# Substitutions in a minibinder against CheD

The target was the bacterial probable chemoreceptor glutamine deamidase CheD.

Target sequence: MHEAQAKESYRLEYHLKPGYVFFSPEPTLIYAVVGSAVMVCLWDGQKRYGGAAHFIYPKAPRREEATARYGNAAVSALIRLLIEEGSERAHLQAQIFGGGDPGPQEAGSLGLENVRIAREVLQREGIPVSSEDTGGSLGRKLIYKTDTNEVMVLKVDRLRREDWFPYGA

Starting binder sequence: MKRFKVGIDSPAIDFFKPRLKLFGVEGALSPSNYAIIEIDEKKEFIIYTLFIYRKSTGEKLTLKIVQKPKN

Predicted starting complex, target first:
């Protein structure tokens, strides 16, 4: 059991930090905040469960350095977690979020490269991307409901103390 | 894709308020808000985009919800 919330409609809630991949067959609310980082949500429409990967760099420079901080490793690991649970690739669909750039010159192509690697891995694995919300200049607060495949994206002009307000306070 | 602009009536409040609560901003919802609903008939998704304005601070918030239509 990863985490339980006694007063929510979901018994599991998980804050998905950069460099982590999460999957559970139990319905889970997955929370993340992304700027140039990317979150990939992966859902099995037949089994009705899913998970997410949160990565900050596109492709590992060397295989021995390929951790979940890198998109090629993180997305591949997420796919493997669902397959090991019994999923079939034909039943999987993905959504991609993040890859924002506070300024084109400062972030260069990091956010866009993160989106590109997510698309590339999913395409190579034959997994359709059913929706995206990527790029732009704003950060995103994300909540993913793993049983229904519902994603909620909050974009704000500026982040506030209340935007970091813990759920279930 | 079919696209609709909708006001915030009672069913819209029931739909958006719990989701805004998960972000801790449910107080920003008001009758003057509006939403755009987009239905991709071929992709089996509905996209809701709520544009809200916090009167006390002038803050603009955009909430997007992507969900599979119910059978």
């Amino acid at each position: 059991m990863h985490e339980a919330q006694a007063k929510e409609s979901y018994r599991l809630e998980y804050h998905l930090k950069p460099g982590y991949v999460f999957f559970s067959p139990e319905p889970t609310l997955i929370y993340a905040v992304v700027g140039s980082a990317v979150m990939v949500c992966l859902w099995d429409g037949q089994k009705r469960y899913g998970g997410a990967a949160h990565f900050i760099y596109p492709k590992a420079p060397r295989r021995e350095e390929a951790t979940a901080r890198y998109g090629n490793a993180a997305v591949s690991a997420l796919i493997r977690l669902l397959i090991e649970e019994g999923s079939e690739r034909a039943h999987l669909q993905a959504q991609i979020f993040g890859g924002g750039d506070p300024g084109p010159q400062e972030a260069g192509s990091l956010g866009l490269e993160n989106v590109r690697i997510a698309r590339e891995v999913l395409q190579r694995e034959g997994i359709p991307v059913s929706s995206e919300d990527t790029g732009g200049s704003l950060g995103r607060k994300l909540i993913y409901k793993t049983d229904t495949n519902e994603v909620m994206v909050l974009k704000v002009d500026r982040l506030r103390r209340e935007d970091w307000f813990p759920y279930g306070a | 894709m079919k696209r609709f602009k909708v006001g915030i009536d009672s069913p819209a409040i029931d739909f958006f308020k719990p989701r805004l609560k998960l972000f801790g901003v449910e107080g920003a919802l008001s009758p003057s808000n509006y939403a755009i609903i987009e239905i991709d008939e071929k992709k089996e998704f509905i996209i809701y985009t709520l544009f809200i304005y916090r009167k006390s601070t002038g803050e603009k918030l955009t909430l997007k919800i992507v969900q599979k239509p119910k059978n």

All structures and outcomes here were computed, so each ranking reflects a predicted interface rather than a measured affinity.

## 1. T62L

T62L, in binder strand 4, ranked better than the starting design and became the template. Leucine kept threonine's backbone hydrogen bond to target Lys155 and also lay against that residue, probably suiting the hydrocarbon part of the lysine. Elsewhere, binder Phe23 reached target Leu142, and binder Val25 met target Leu154 and Phe165.

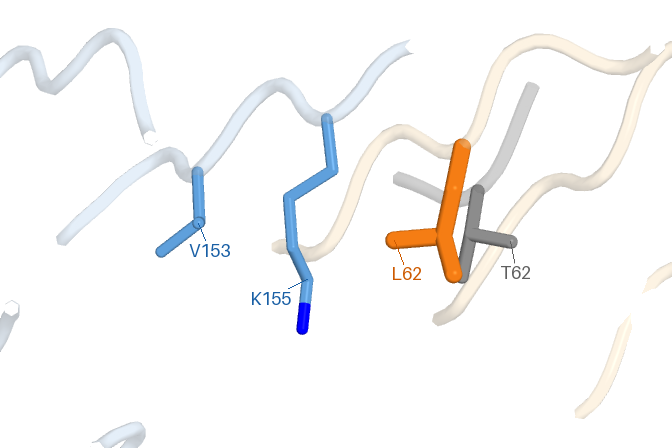
T62L beside target Val153 and Lys155, with the old side chain gray, the new one orange and target residues blue. Here and below, any dashes link polar atoms that lie close in one sampled model; the text counts only contacts that most of the models share.

## 2. F45M and Q67H

The mutant combining F45M in strand 3 with Q67H in strand 4 was inferior by the score. Binder Phe45 had covered target Ser130 and Ser131, whereas methionine reached only Ser130. Histidine preserved glutamine's hydrogen bond to target Glu150 but lost the packing there. Either loss could have contributed.

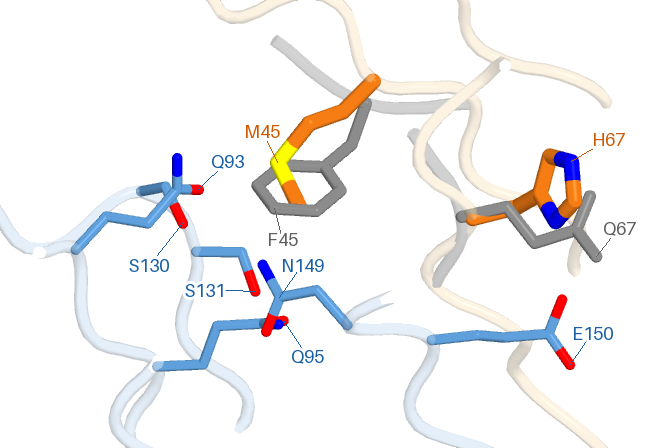
F45M and Q67H with target Gln93, Gln95, Ser130, Ser131, Asn149 and Glu150.

## 3. Q67I and K68R

With Q67I and K68R in strand 4, the modelled interaction became much weaker. Isoleucine still touched target Glu150, but its nonpolar side chain could not supply glutamine's hydrogen bond. Binder Arg68 lay against target Trp43, where lysine had lacked a stable partner. Neither this nor a new salt bridge from binder Glu59 to target Arg160 was enough to compensate.

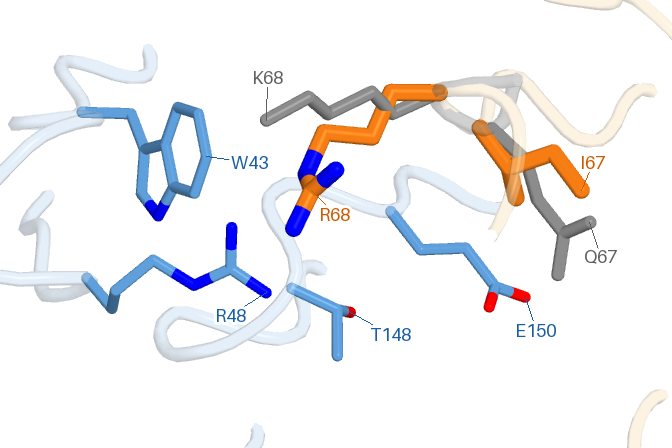
Q67I and K68R with target Trp43, Arg48, Thr148 and Glu150.

## 4. Q67H

Q67H alone ranked far worse than the template. The hydrogen bond to target Glu150 again survived without the packing, and the binder shifted, suggesting that the rigid ring fitted this spot less well than glutamine. The penalty exceeded that of mutant 2, so F45M may have softened it there.

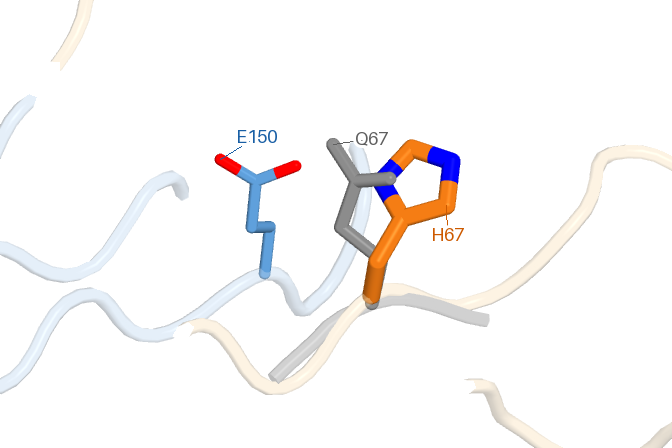
Q67H beside target Glu150.

## 5. F45Q and L62D

Pairing F45Q with L62D weakened the modelled interaction. Binder Gln45 traded aromatic packing against target Ser130 and Ser131 for a hydrogen bond to the Ser130 backbone. Binder Asp62 held the backbone bond to target Lys155 but lost leucine's packing, and no salt bridge formed despite the opposite charges. Reduced nonpolar contact at either site was a plausible cause.

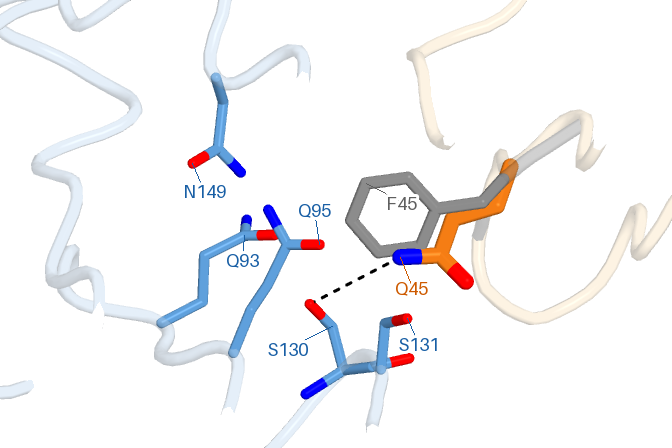
F45Q among target Gln93, Gln95, Ser130, Ser131 and Asn149.

## 6. A28V

The loop substitution A28V was far inferior by the score. Binder Ala28 had rested against target Trp164, but the mutant could not be placed reliably on the target. The branched valine may have needed more room than this loop position allowed.

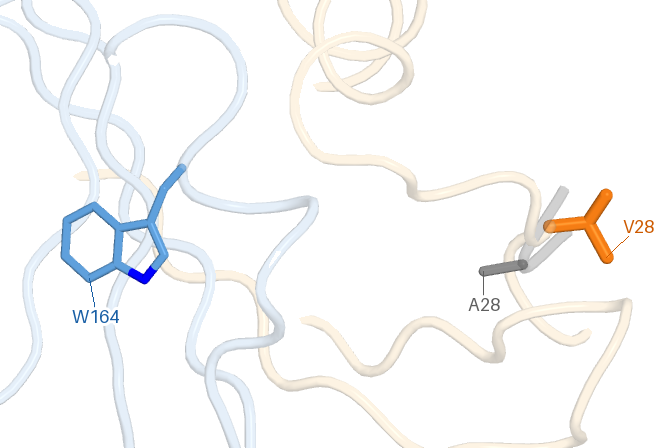
A28V beside target Trp164.

## 7. L62M

L62M ranked far worse. Like leucine, methionine formed the backbone bond to target Lys155 and lay against it, so the local contacts did not explain the drop. Farther away, binder Phe23 lost target Leu142, and binder Val25 lost target Leu154 and Phe165, undoing gains that had accompanied T62L.

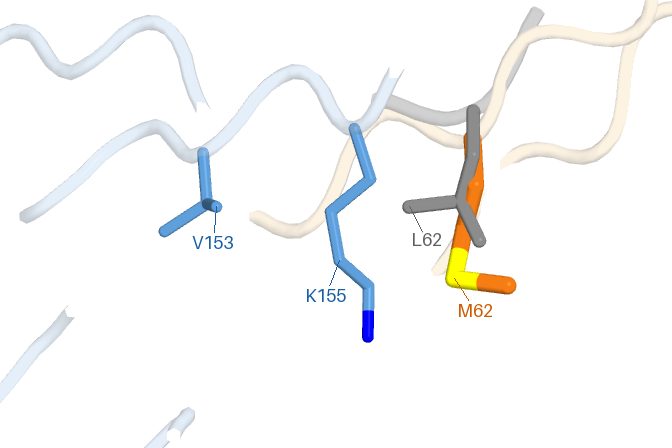
L62M with target Val153 and Lys155.

## 8. R19K

R19K, in helix 1, made the modelled interaction much weaker. Lysine reproduced arginine's salt bridge to target Glu150, its packing against target Met152 and its proximity to the like-charged target Lys145. Binder Phe23, Val25 and Ala28, however, parted from target Leu142, Phe165 and Trp164, respectively. Positive charge alone seemed insufficient; arginine's longer reach may have helped position the binder.

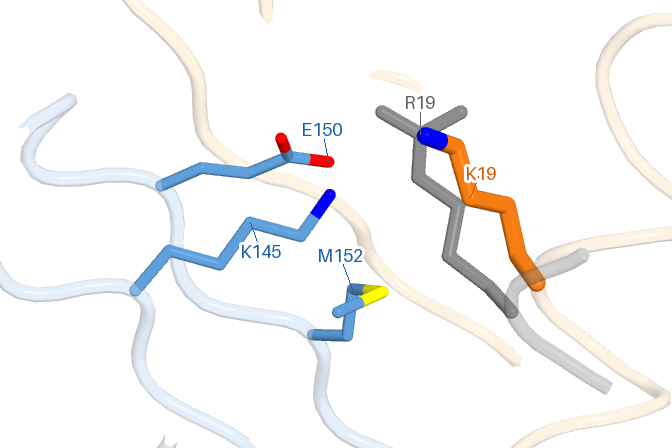
R19K with target Lys145, Glu150 and Met152.

## 9. F45Q and E59K

Combined with the loop substitution E59K, F45Q ranked worse. Glutamine again replaced ring packing with a hydrogen bond to the backbone of target Ser130. Binder Glu59 had lain against target Leu159, while lysine only grazed target Asp157. The result was consistent with a preference for binder Phe45, although the paired substitutions left that unproven.

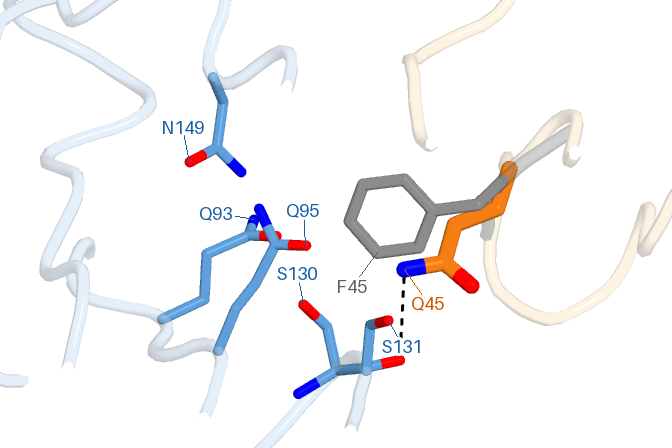
F45Q near target Gln93, Gln95, Ser130, Ser131 and Asn149.

## 10. G27E and V66Y

G27E in a loop and V66Y in strand 4 left the ranking about the same and were not kept. Tyrosine retained valine's backbone bond to target Val151, added packing against target Phe97, Ser131, Asp133 and Val153, and hydrogen-bonded to Asp133. Binder Glu27 found no lasting partner, where glycine had skimmed target Trp164.

Gains and losses may have cancelled. The same binder Phe23 and Val25 contacts disappeared as in mutant 7, so their loss did not always signal a lower rank.

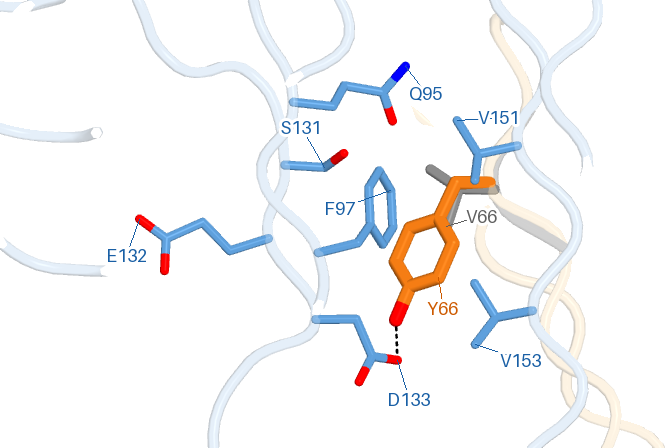
V66Y with target Phe97, Ser131, Asp133, Val151, Val153 and their neighbours.

## 11. R54W and L62W

The mutant carrying R54W in strand 3 and L62W in strand 4 was far inferior by the score. In the template, binder Arg54 lay against target Trp164 and binder Leu62 against target Lys155. No dependable binding arrangement emerged with the tryptophans. Their bulk may have been hard to accommodate, but neither could be blamed individually.

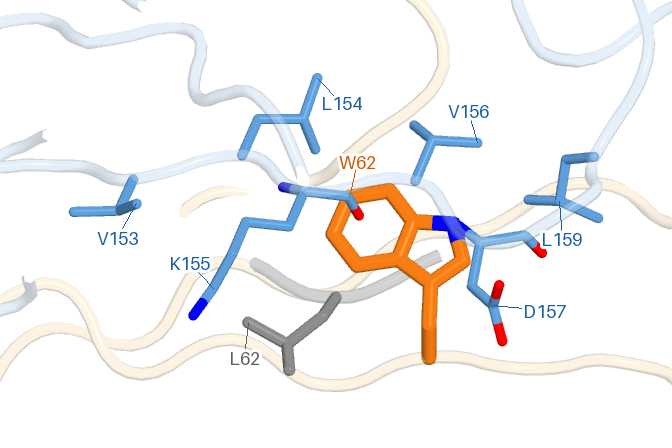
L62W laid onto the template's pose, with target Val153, Leu154, Lys155, Val156, Asp157 and Leu159.

## 12. G27R and Q67G

Together, G27R and Q67G ranked far worse, and the binder's placement became uncertain. Glycine at binder position 67 removed the side chain that had engaged target Glu150 and probably loosened the strand. Arginine added bulk and charge where binder Gly27 had lightly touched target Trp164, which could also have mattered.

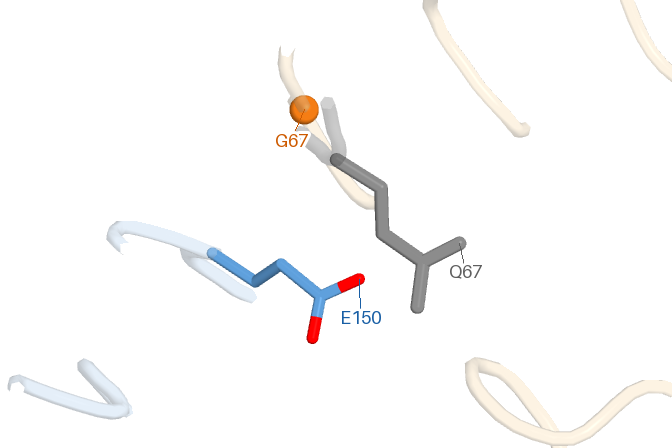
Q67G beside target Glu150.

## 13. L63D

The modelled interaction weakened greatly with L63D, in strand 4. Binder Leu63 had only brushed target Met152, Val153 and Leu154, yet the mutant yielded no trustworthy complex. With the strand aligned as in the template, aspartate would have put a charge beside a nonpolar surface, a likely source of the penalty.

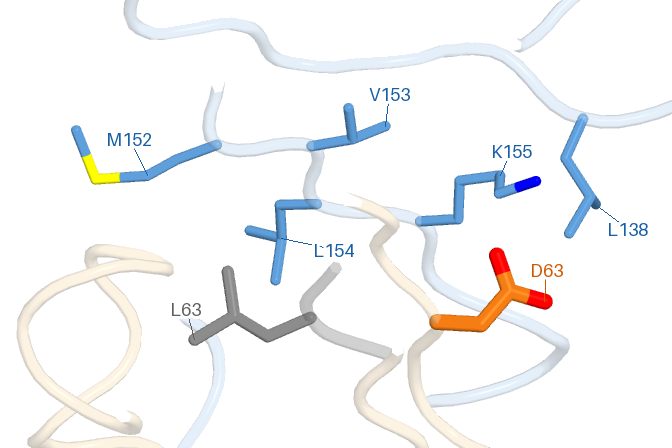
L63D laid onto the template's pose, with target Leu138, Met152, Val153, Leu154 and Lys155.

## 14. K64L

K64L, in strand 4, was roughly level with the template by the score and was not adopted. Leucine gave up lysine's salt bridge to target Asp133 but removed a like-charge approach to target Lys155. It kept the backbone bond to target Val153 and added packing there. These effects appeared to balance.

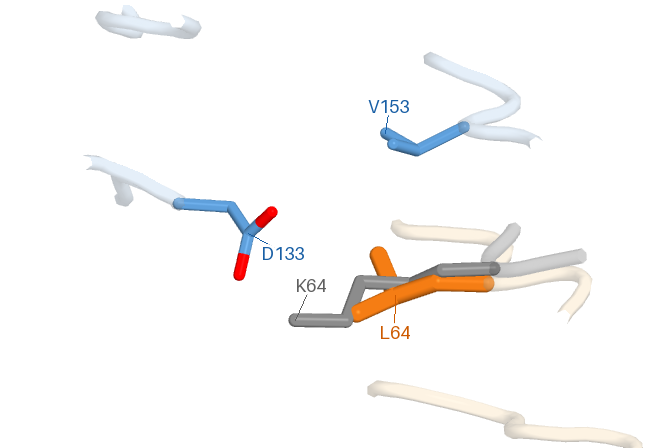
K64L with target Asp133 and Val153.

## 15. K60A

K60A, in the loop before strand 4, ranked far worse. Binder Lys60 had shared a backbone hydrogen bond with target Asp157, and the mutant had no well-defined position on the target. Because alanine can make the same backbone bond, that contact did not explain the result.

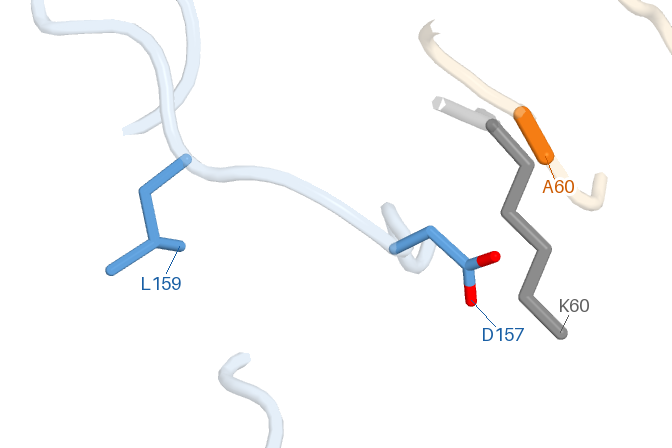
K60A with target Asp157 and Leu159.

## 16. L63D and K64L

Combining L63D and K64L made the modelled interaction much stronger, and this mutant, still carrying T62L, became the template. The binder shifted, and its strand pairing moved by one residue. The backbone of target Lys155 now bonded to binder Asp63 instead of Leu62, and that of target Val153 to binder Ile65 instead of position 64. Binder Leu62 settled against target Leu154 and binder Ile65 against target Val153, while binder Leu64 only grazed target Val153 and Leu154.

Side chains alternate between the faces of a strand, so the shift probably moved the aspartate away from the nonpolar patch and put Leu64 in its place. With L63D alone, the same shift would have brought charged binder Lys64 to that patch. This could explain why a damaging substitution and a neutral one helped together.

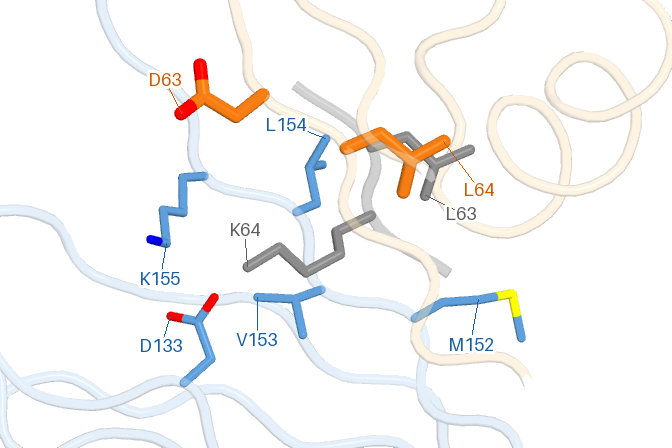
L63D and K64L with target Asp133, Met152, Val153, Leu154 and Lys155.

## 17. K60R

K60R ranked about the same as the new template, so lysine stayed. Both side chains made only glancing contact with target Asp157 and Arg158, consistent with a neutral exchange of long, positive residues. A new backbone bond between binder Ala28 and target Asp163 brought no evident benefit.

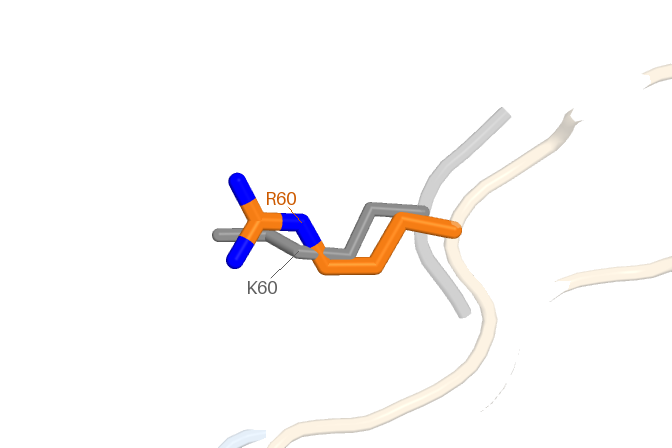
K60R, with no target residue close enough to be drawn.

## 18. Q67H

On this template, Q67H was superior by the score and was kept. The strand shift had moved binder Gln67 from target Glu150 to target Phe97, with a hydrogen bond to target Ser131 and a backbone bond to target Val151. Histidine preserved all of these and added packing against target Glu132. Binder Arg19 also lost its like-charge approach to target Lys145. The ring apparently suited these surroundings better than those it had met in mutant 4.

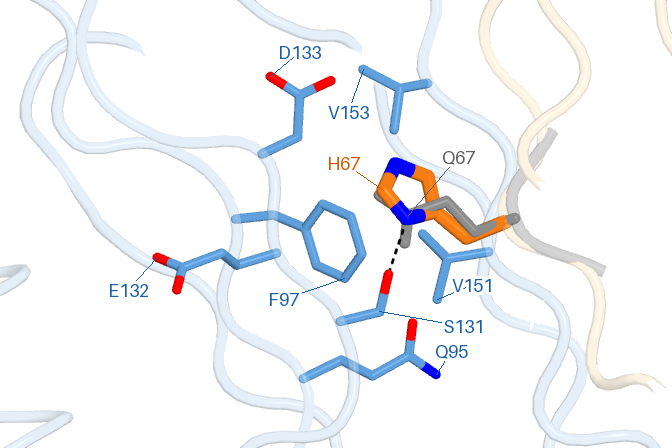
Q67H with target Phe97, Ser131, Glu132, Val151 and their neighbours.

## The final design

Mutant 18 was the best overall. It carried T62L, L63D, K64L and Q67H, ranked far better than the start, and had a confidently predicted interface.

Final binder sequence: MKRFKVGIDSPAIDFFKPRLKLFGVEGALSPSNYAIIEIDEKKEFIIYTLFIYRKSTGEKLLDLIVHKPKN

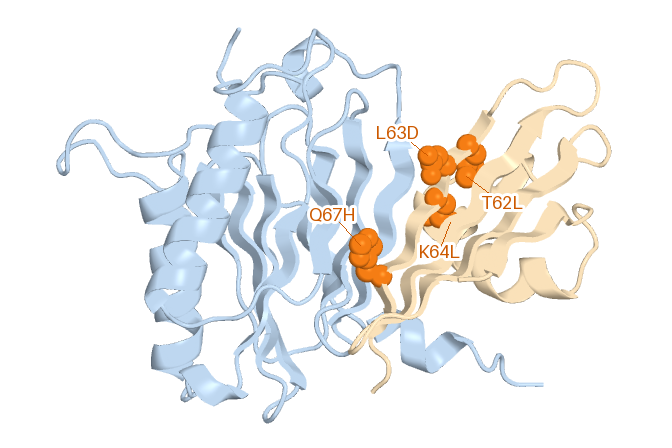
The final complex, with the target pale blue, the binder pale orange and side chains that differ from the start as orange spheres.

## What the predictions favored

The predictions favored a binder strand paired with the target's backbone, joining binder Asp63, Ile65 and His67 to target Lys155, Val153 and Val151, respectively. Nonpolar side chains covered the adjoining surface: binder Leu62 met target Leu154, binder Ile65 met target Val153, and binder Val66 met target Met152. Aspartate at binder position 63 was favored only alongside Leu64, and histidine at 67 only once it faced target Phe97 and Glu132.

From helix 1, binder Leu22 and Phe23 extended the nonpolar cover over target Met152, with Phe23 also reaching target Lys141, Leu142, Ile143 and Leu154. Positive side chains at binder positions 19 and 68 formed salt bridges with target Glu150. Binder Phe45 laid its ring against target Gln95, Ser130 and Ser131, though its contribution was never isolated.

Judged before the strand shifted, the single substitutions to avoid included R19K, A28V, K60A and L62M, several of them chemically mild. Pairs that introduced tryptophans at binder positions 54 and 62, replaced Phe45, or removed the polar side chain at 67 were also disfavored. Preferences along the strand depended on its alignment, and the predictions favored side chains matched to the target residues they actually faced.